# Nanobody mutations at the surface of an arsenate reductase

The target is an arsenate reductase from a Rhodospirillaceae bacterium, possibly one domain of a larger protein.

Target sequence: MIYMYGLKNCDSCRKAIKWLSTESIPLMFHDFSTQGLDPKKLDGWLIKTDWNVLLNRRSMTWRKIQDLKKQDLNKARARDLMLAHFNLIKRPVFEIQKKVLIGATLDIFNMIEKLNRR

The binder is a nanobody of 126 residues, numbered sequentially rather than by an antibody scheme.

Starting nanobody: QVQLVESGGGLVQPGGSLRLSCAASGSFTDFTIMGWYRQAPGKQRELVAHIGGRGKTRYADSVKGRFTISRDNAKNTVYLQMNSLKPEDTAVYYCNEHRQGGSDGDGDSIVVTESWGQGTQVTVSS

Predicted complex (target, then binder):
Amino acid sequence: MIYMYGLKNCDSCRKAIKWLSTESIPLMFHDFSTQGLDPKKLDGWLIKTDWNVLLNRRSMTWRKIQDLKKQDLNKARARDLMLAHFNLIKRPVFEIQKKVLIGATLDIFNMIEKLNRR
Amino acid sequence: QVQLVESGGGLVQPGGSLRLSCAASGSFTDFTIMGWYRQAPGKQRELVAHIGGRGKTRYADSVKGRFTISRDNAKNTVYLQMNSLKPEDTAVYYCNEHRQGGSDGDGDSIVVTESWGQGTQVTVSS
């Protein structure tokens, strides 16, 4: 089973589910806004991917964070920011066969299709 | 809510054939994935085959070349043609409807729902 994490009003999430539906690949969806973010889940992602890759610096949430809190970022500080503000997590996040994939690009979709075959 | 009714199970000898049917109470969309799963005694439920809203099919390796999933849009019915049956195919077969995605006026939301049938027994034995 493939799990997609994101927000139900996210265009990238809609793009991904449309592509997976066209490919006859079922998914389970986790909406951060209604279901929250489990710290154990985020910690698991941070083991499997770089925190710089996961952190969304393009959001309005990022712009509203005080500069002091953004100073000298590392994995632990980025983790705490993402737990406090799930809009700081890039979307969608896919979990498939113990792998974590981030984003709604053709390369990500092709990797999902290949992993779904296995 | 979508209701799913399976039929066509039974007892068959090795090498035989069966055709399972699954009648759905609702219409299929491009975001609807219909499937057949099976569960043998003491084993986990496993995928057999999927068919998507645009007709793309996917099969488990264990049944590829022997089983064919198809659908009849006019009847809202999904079929599983099972040929060259083996004792290992003995299981309860479940129809599944997986709806994912969609948007509308209040449905800028992503929604994922599943429905399961009650199952039909397939037994392959001498």

The site on the target runs from a loop bearing Lys8, along a helix from Cys13 to Glu23, through a second loop from Ser24 to Leu27, and into a strand carrying Phe29. All structures and binding effects described here come from computation, not experiment. Each trial is compared with the parent sequence, meaning the best design so far.

## Around the target's helix and second loop

The first trial pairs Arg54Lys in CDR2 with Glu114Phe in CDR3. Arg54 only grazes target Thr22, and Glu114 grazes target Met1 and Met28. The pair is predicted to be neutral and is not kept. Lys54 stays as loosely engaged as arginine, and although Phe114 packs against target Met28, this peripheral contact brings no evident gain.

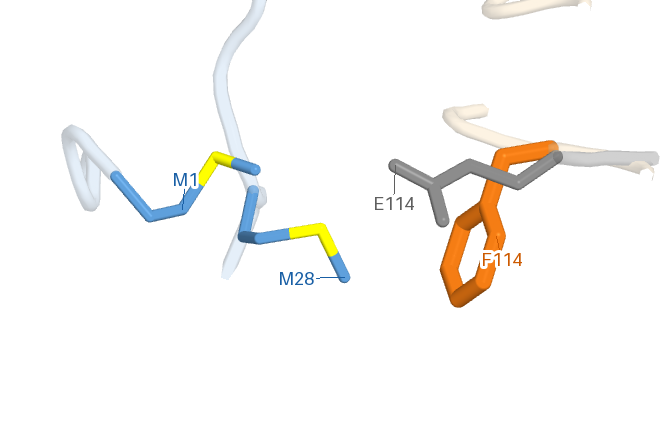
Glu114Phe beside target Met1 and Met28, with the old side chain gray, the new one orange and target residues blue. Only one of the repeated predictions is pictured each time, with dashes for its possible hydrogen bonds; the description keeps to bonds found in a majority of the models.

Gly52Tyr alters a CDR2 residue whose backbone hydrogen-bonds to target Ser24. Predicted affinity falls sharply, and no reliable bound arrangement emerges. Glycine probably lets the two chains approach too closely for a ring to fit.

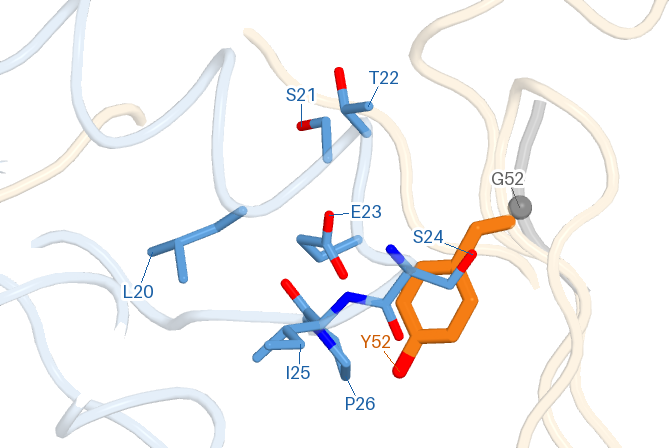
Gly52Tyr laid onto the parent's pose, near target Leu20 through Pro26.

In CDR1, Phe31Tyr adds a hydroxyl to a ring resting on target Lys18. The mutation is predicted to be beneficial and enters the parent sequence. Tyr31 touches both Ile17 and Lys18 of the target, so broader packing on the helix may help, though the hydroxyl has no clear role.

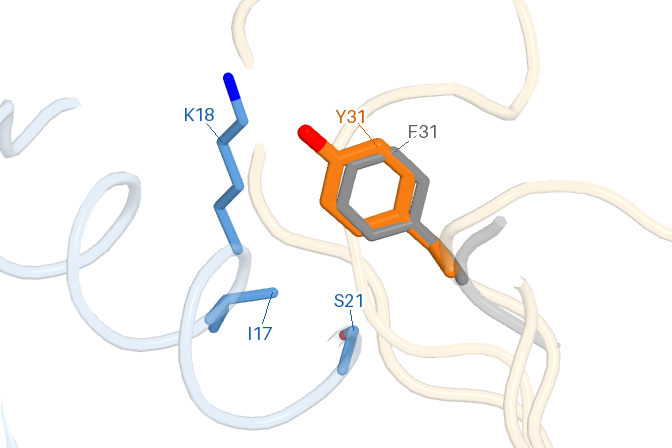
Phe31Tyr with target Ile17, Lys18 and Ser21.

Gln100Leu replaces a CDR3 residue that packs on target Ile17, Pro26 and Leu27, and hydrogen-bonds to Ser21 and the backbone of Ile25 and Leu27. It is predicted to impair binding and is dropped. Leucine packs on target Ile17 and Ser21 but cannot make the amide's hydrogen bonds, and binder His98 also loses its bond to target Leu27. Leaving these polar groups without partners is the likely cost.

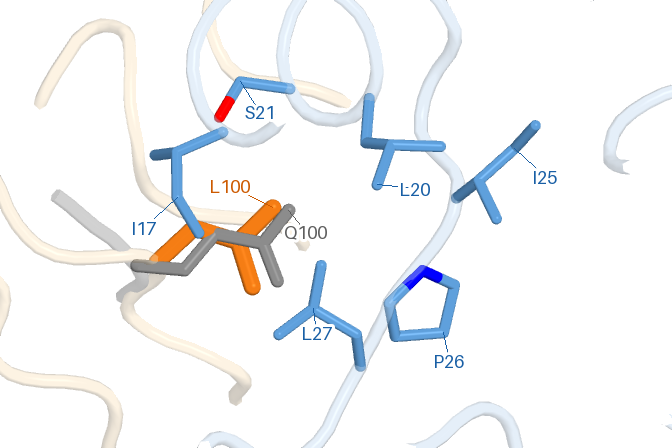
Gln100Leu with target Ile17, Ser21 and Ile25 through Leu27.

Ile33Phe enlarges a CDR1 side chain lying against target Ser24, Ile25 and Pro26. The change is predicted to be strongly deleterious, and the model cannot place the nanobody with confidence. A rigid ring may be too bulky for the space beside this loop.

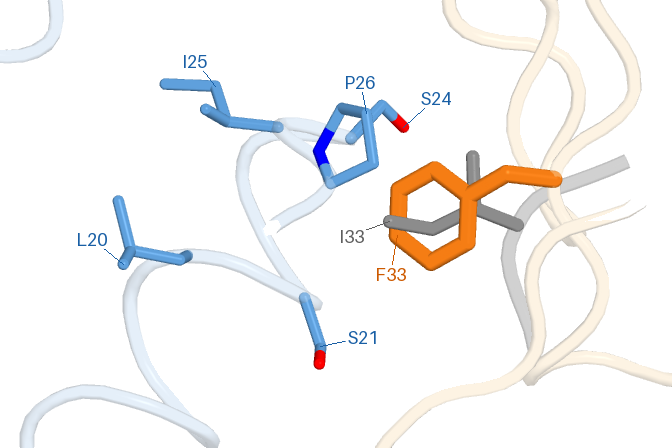
Ile33Phe with target Ser21 and Ser24 through Pro26.

## CDR2 and the flanking contacts

The next trial combines Arg58Phe and Asp108Glu. Arg58 forms salt bridges with target Glu23 and Glu113, hydrogen-bonds to the Glu23 backbone and packs on Ser24 and Ile25. The backbone of Asp108 bonds to target Arg14. Predicted affinity falls, so the parent stands. Glu108 preserves its bond, whereas Phe58 merely brushes target Asn116. Losing a positive charge at an acidic patch is the likelier cause, although neither mutation is tested alone.

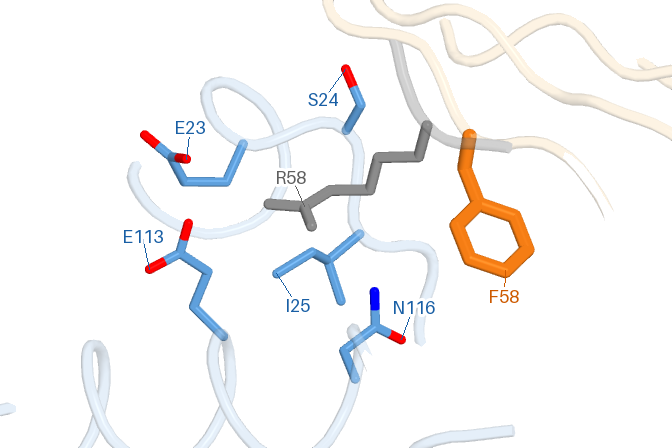
Arg58Phe with target Glu23, Ser24, Ile25, Glu113 and Asn116.

Tyr31Phe with Arg54Lys changes the ring on target Ile17 and Lys18 and the residue skimming target Thr22. The result is predicted to be neutral, and the parent keeps Tyr31 and Arg54. Phe31 now reaches both helix residues, and Lys54 packs on target Thr22. Either the hydroxyl matters little or the lysine offsets its loss.

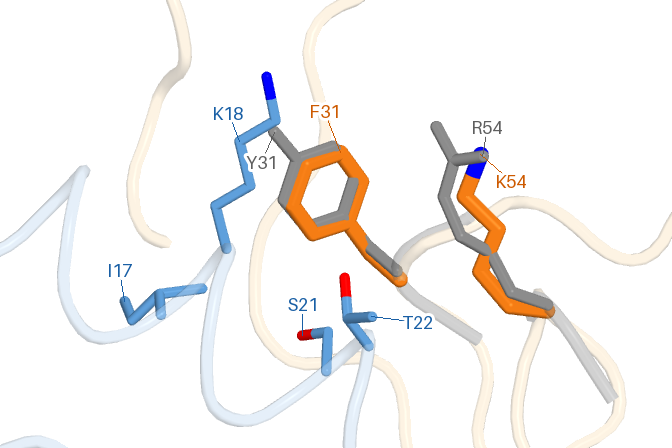
Tyr31Phe and Arg54Lys with target Ile17, Lys18, Ser21 and Thr22.

Tyr59Gln comes together with Ile110Phe. Tyr59 has no consistent target contact, while Ile110 nestles among target Lys8, Cys13, Arg14, Ile17 and Phe29 and makes a backbone-to-backbone hydrogen bond with Lys8. The pair is predicted to impair binding severely. Phe110 touches the same residues but loses that bond, and Gln59 stays away from the target. The ring may push the backbones apart, though an effect of Gln59 on the nanobody itself cannot be excluded.

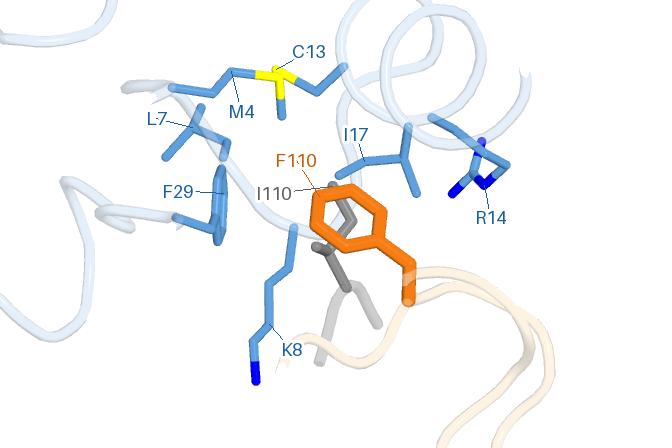
Ile110Phe with target Lys8, Cys13, Arg14, Ile17 and Phe29.

Lys56Arg conserves the charge of a residue that packs and forms a salt bridge with target Glu23, while its backbone bonds to target Ser24. This is predicted to be deleterious and is discarded. Arginine keeps all those interactions and adds packing on Ser24, so the local contacts do not explain the result. Farther away, binder Gln100 loses touch with target Ile17.

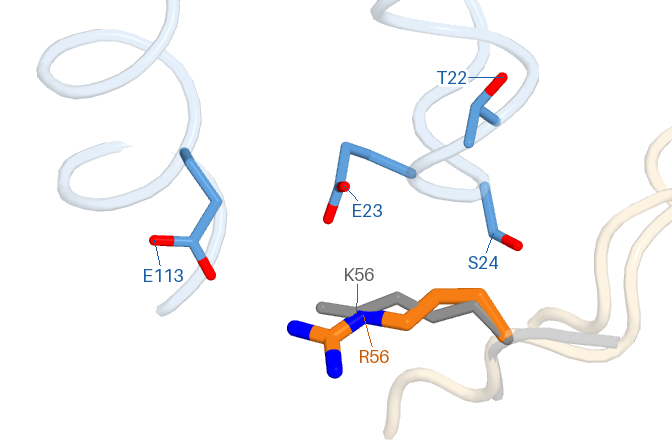
Lys56Arg with target Thr22, Glu23, Ser24 and Glu113.

Gly52Trp puts the largest side chain where the binder's backbone bonds to target Ser24. Predicted affinity drops steeply, and the binding geometry becomes uncertain. As with tyrosine, crowding is the probable reason.

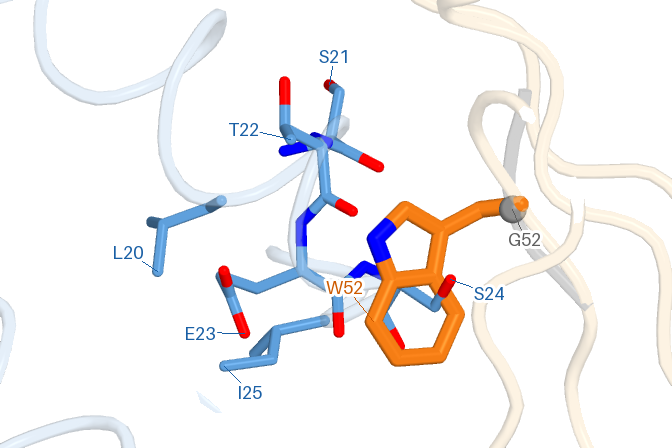
Gly52Trp laid onto the parent's pose, near target Leu20 through Ile25.

## The target's first loop and the center of the site

Ile110Leu shifts the branch point of the side chain seated between target Lys8, Cys13, Arg14, Ile17 and Phe29. It is predicted to impair binding and is not adopted. Leu110 loses the Cys13 contact and the backbone bond to Lys8, and binder Asp108 loses its bond to target Arg14. Since phenylalanine also loses the Lys8 bond, isoleucine's shape seems to hold this stretch of CDR3 in position.

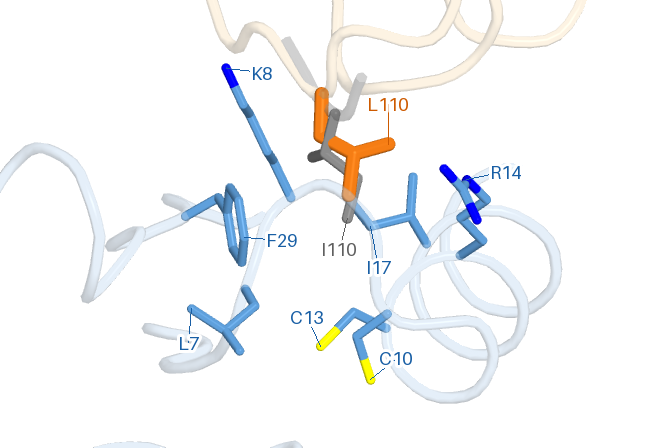
Ile110Leu with target Lys8, Cys13, Arg14, Ile17 and Phe29.

Tyr31Thr and Gln100Lys replace the ring on target Ile17 and Lys18 and the amide bonded to target Ser21, Ile25 and Leu27. Together they are predicted to be highly deleterious, leaving no dependable model of the complex. Lost packing and a charge in a confined space could both contribute.

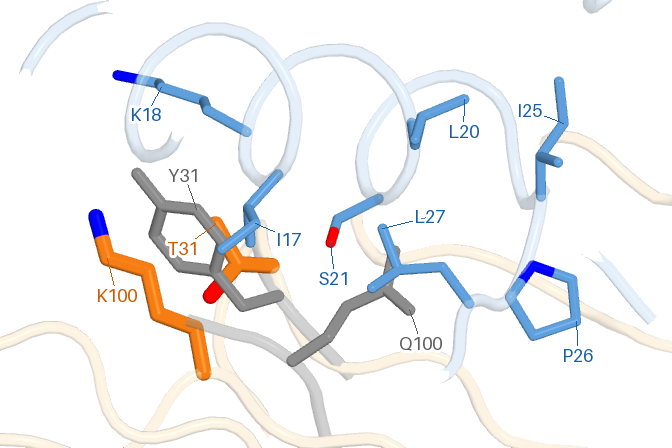
Gln100Lys and Tyr31Thr with target Ile17, Lys18, Ser21 and Ile25 through Leu27.

Tyr31Thr is then paired with His98Ile. Tyr31 covers the target helix, while His98 packs on target Pro26 and hydrogen-bonds to the Leu27 backbone. Predicted affinity falls a long way. Thr31 makes no lasting contact, and Ile98 keeps the packing without the hydrogen bond. Both losses plausibly matter, but their shares are unknown.

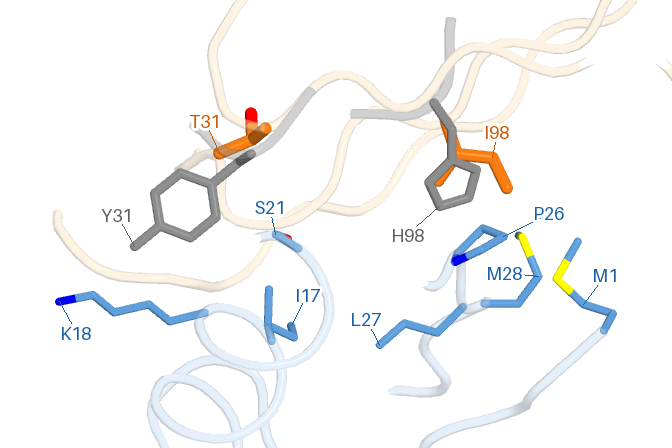
His98Ile and Tyr31Thr with target Ile17, Lys18, Pro26 and Leu27.

Gly52Asp introduces a small, charged side chain at the backbone contact with target Ser24. This mutation is predicted to impair binding greatly. Asp52 packs on Ser24 and hydrogen-bonds to it, but the original backbone bond disappears and binder Tyr31 leaves target Ile17 and Lys18. Even a modest side chain apparently forces the interface to shift.

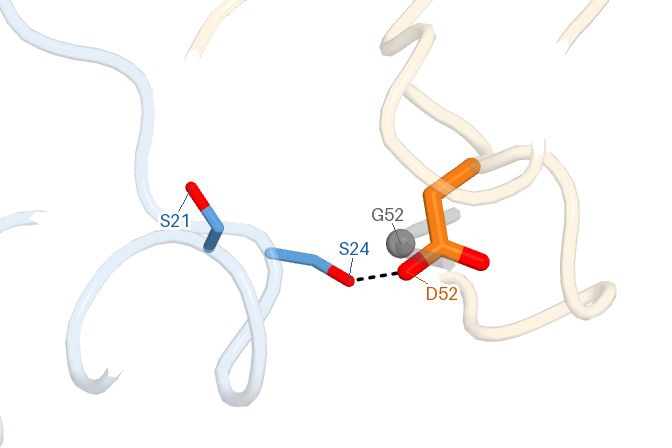
Gly52Asp with target Ser21 and Ser24.

His98Met alone changes the residue that rests on target Pro26 and bonds to the Leu27 backbone. It is predicted to be deleterious, and the parent is unchanged. Methionine retains the packing but, like isoleucine, has no side-chain hydrogen-bond donor. This suggests that the target backbone here needs a polar partner.

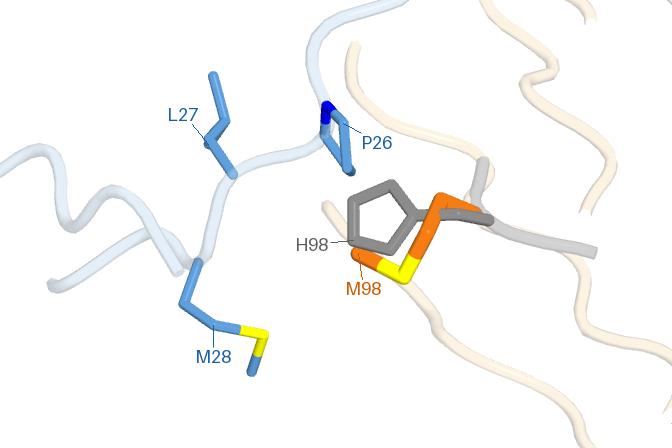
His98Met with target Pro26, Leu27 and Met28.

## CDR3 along the helix and loops

Gly102Phe adds a ring at a CDR3 position with no stable target contact. Predicted affinity rises, and the variant becomes the parent sequence. Phe102 lies on target Arg14, Ile17 and Lys18, where the long aliphatic stems of arginine and lysine extend the hydrophobic surface around isoleucine. Covering this patch probably outweighs the lost contacts of binder Tyr31 and Gln100 with target Ile17, and of Gln100 with target Leu27.

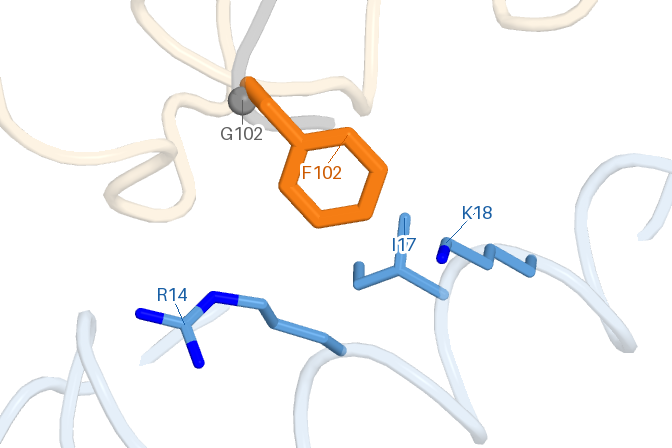
Gly102Phe with target Arg14, Ile17 and Lys18.

Ile51Gly is combined with Ser109Arg. Ile51 lightly touches target Ser24, and Ser109 packs on target Lys8 and hydrogen-bonds to Asn9. The combination is predicted to impair binding and is set aside. Arg109 keeps the Lys8 contact but loses the Asn9 bond. Gly51 makes no steady contact, and neighboring Gly52 no longer bonds to target Ser24. A loosened CDR2, or a positive charge beside a lysine, could be responsible.

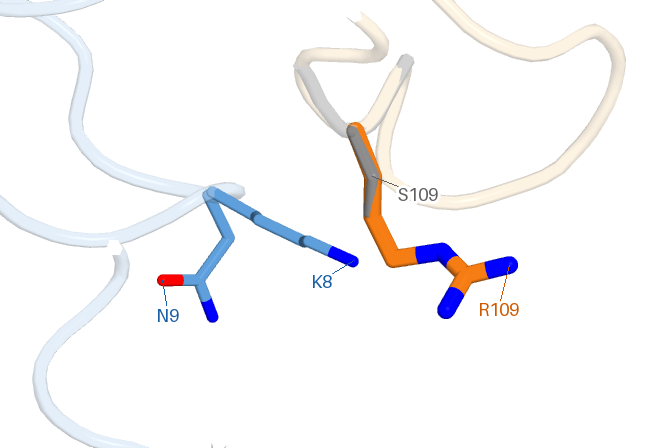
Ser109Arg with target Lys8 and Asn9.

His98Trp and Gln100Val change two central residues. Both touch target Pro26 and bond to the Leu27 backbone, and Gln100 also bonds to target Ser21 and Ile25. The pair is predicted to improve binding and is carried forward. Trp98 keeps the Leu27 hydrogen bond while spreading over target Ile17, Ser21, Pro26 and Leu27, and Val100 packs on Ile17. Tryptophan appears to take over space that valine frees, which could explain why glutamine is dispensable here but not when leucine alone replaces it. The predicted gain belongs to the pair.

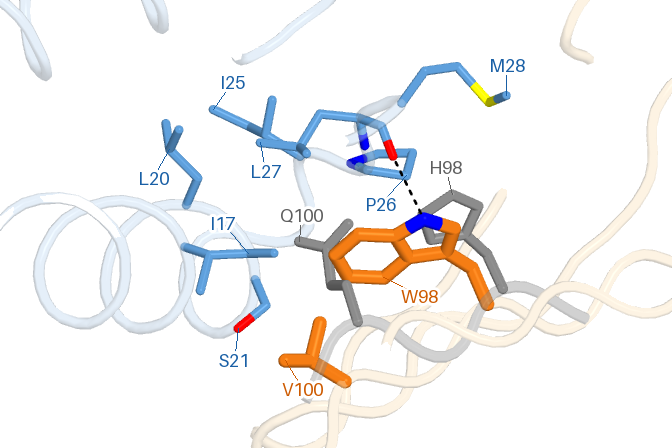
His98Trp and Gln100Val with target Ile17, Ser21 and Ile25 through Leu27.

## The whole interface

The best design overall carries Phe31Tyr, His98Trp, Gln100Val and Gly102Phe. Its interface is modelled with confidence, and it is predicted to bind much better than the starting nanobody.

Final nanobody: QVQLVESGGGLVQPGGSLRLSCAASGSFTDYTIMGWYRQAPGKQRELVAHIGGRGKTRYADSVKGRFTISRDNAKNTVYLQMNSLKPEDTAVYYCNEWRVGFSDGDGDSIVVTESWGQGTQVTVSS

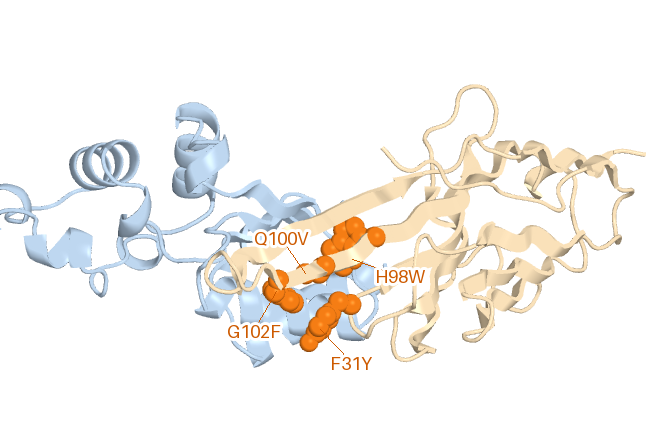
The final complex, with the target pale blue, the binder pale orange and the side chains that differ from the start as orange spheres.

The predictions favor hydrophobic coverage of the target helix around Ile17, with the nearby backbone hydrogen bonds preserved. On the binder, that means an aromatic ring at position 31, phenylalanine at 102, and tryptophan at 98 paired with a compact valine at 100. Position 98 does best with a ring that can donate a hydrogen bond to target Leu27.

The close-fitting positions favor their original residues: Gly52 against target Ser24, Ile33 beside Pro26, and Ile110 between Lys8 and Phe29. Lysine is preferred to arginine at 56, facing target Glu23. Arg58 also seems worth keeping, although it is not among the final model's steady contacts.

The predictions argue against adding a side chain at 52, placing bulky rings at 33 or 110, shrinking the ring at 31, or removing the hydrogen bonds at 98 and 100 without compensation.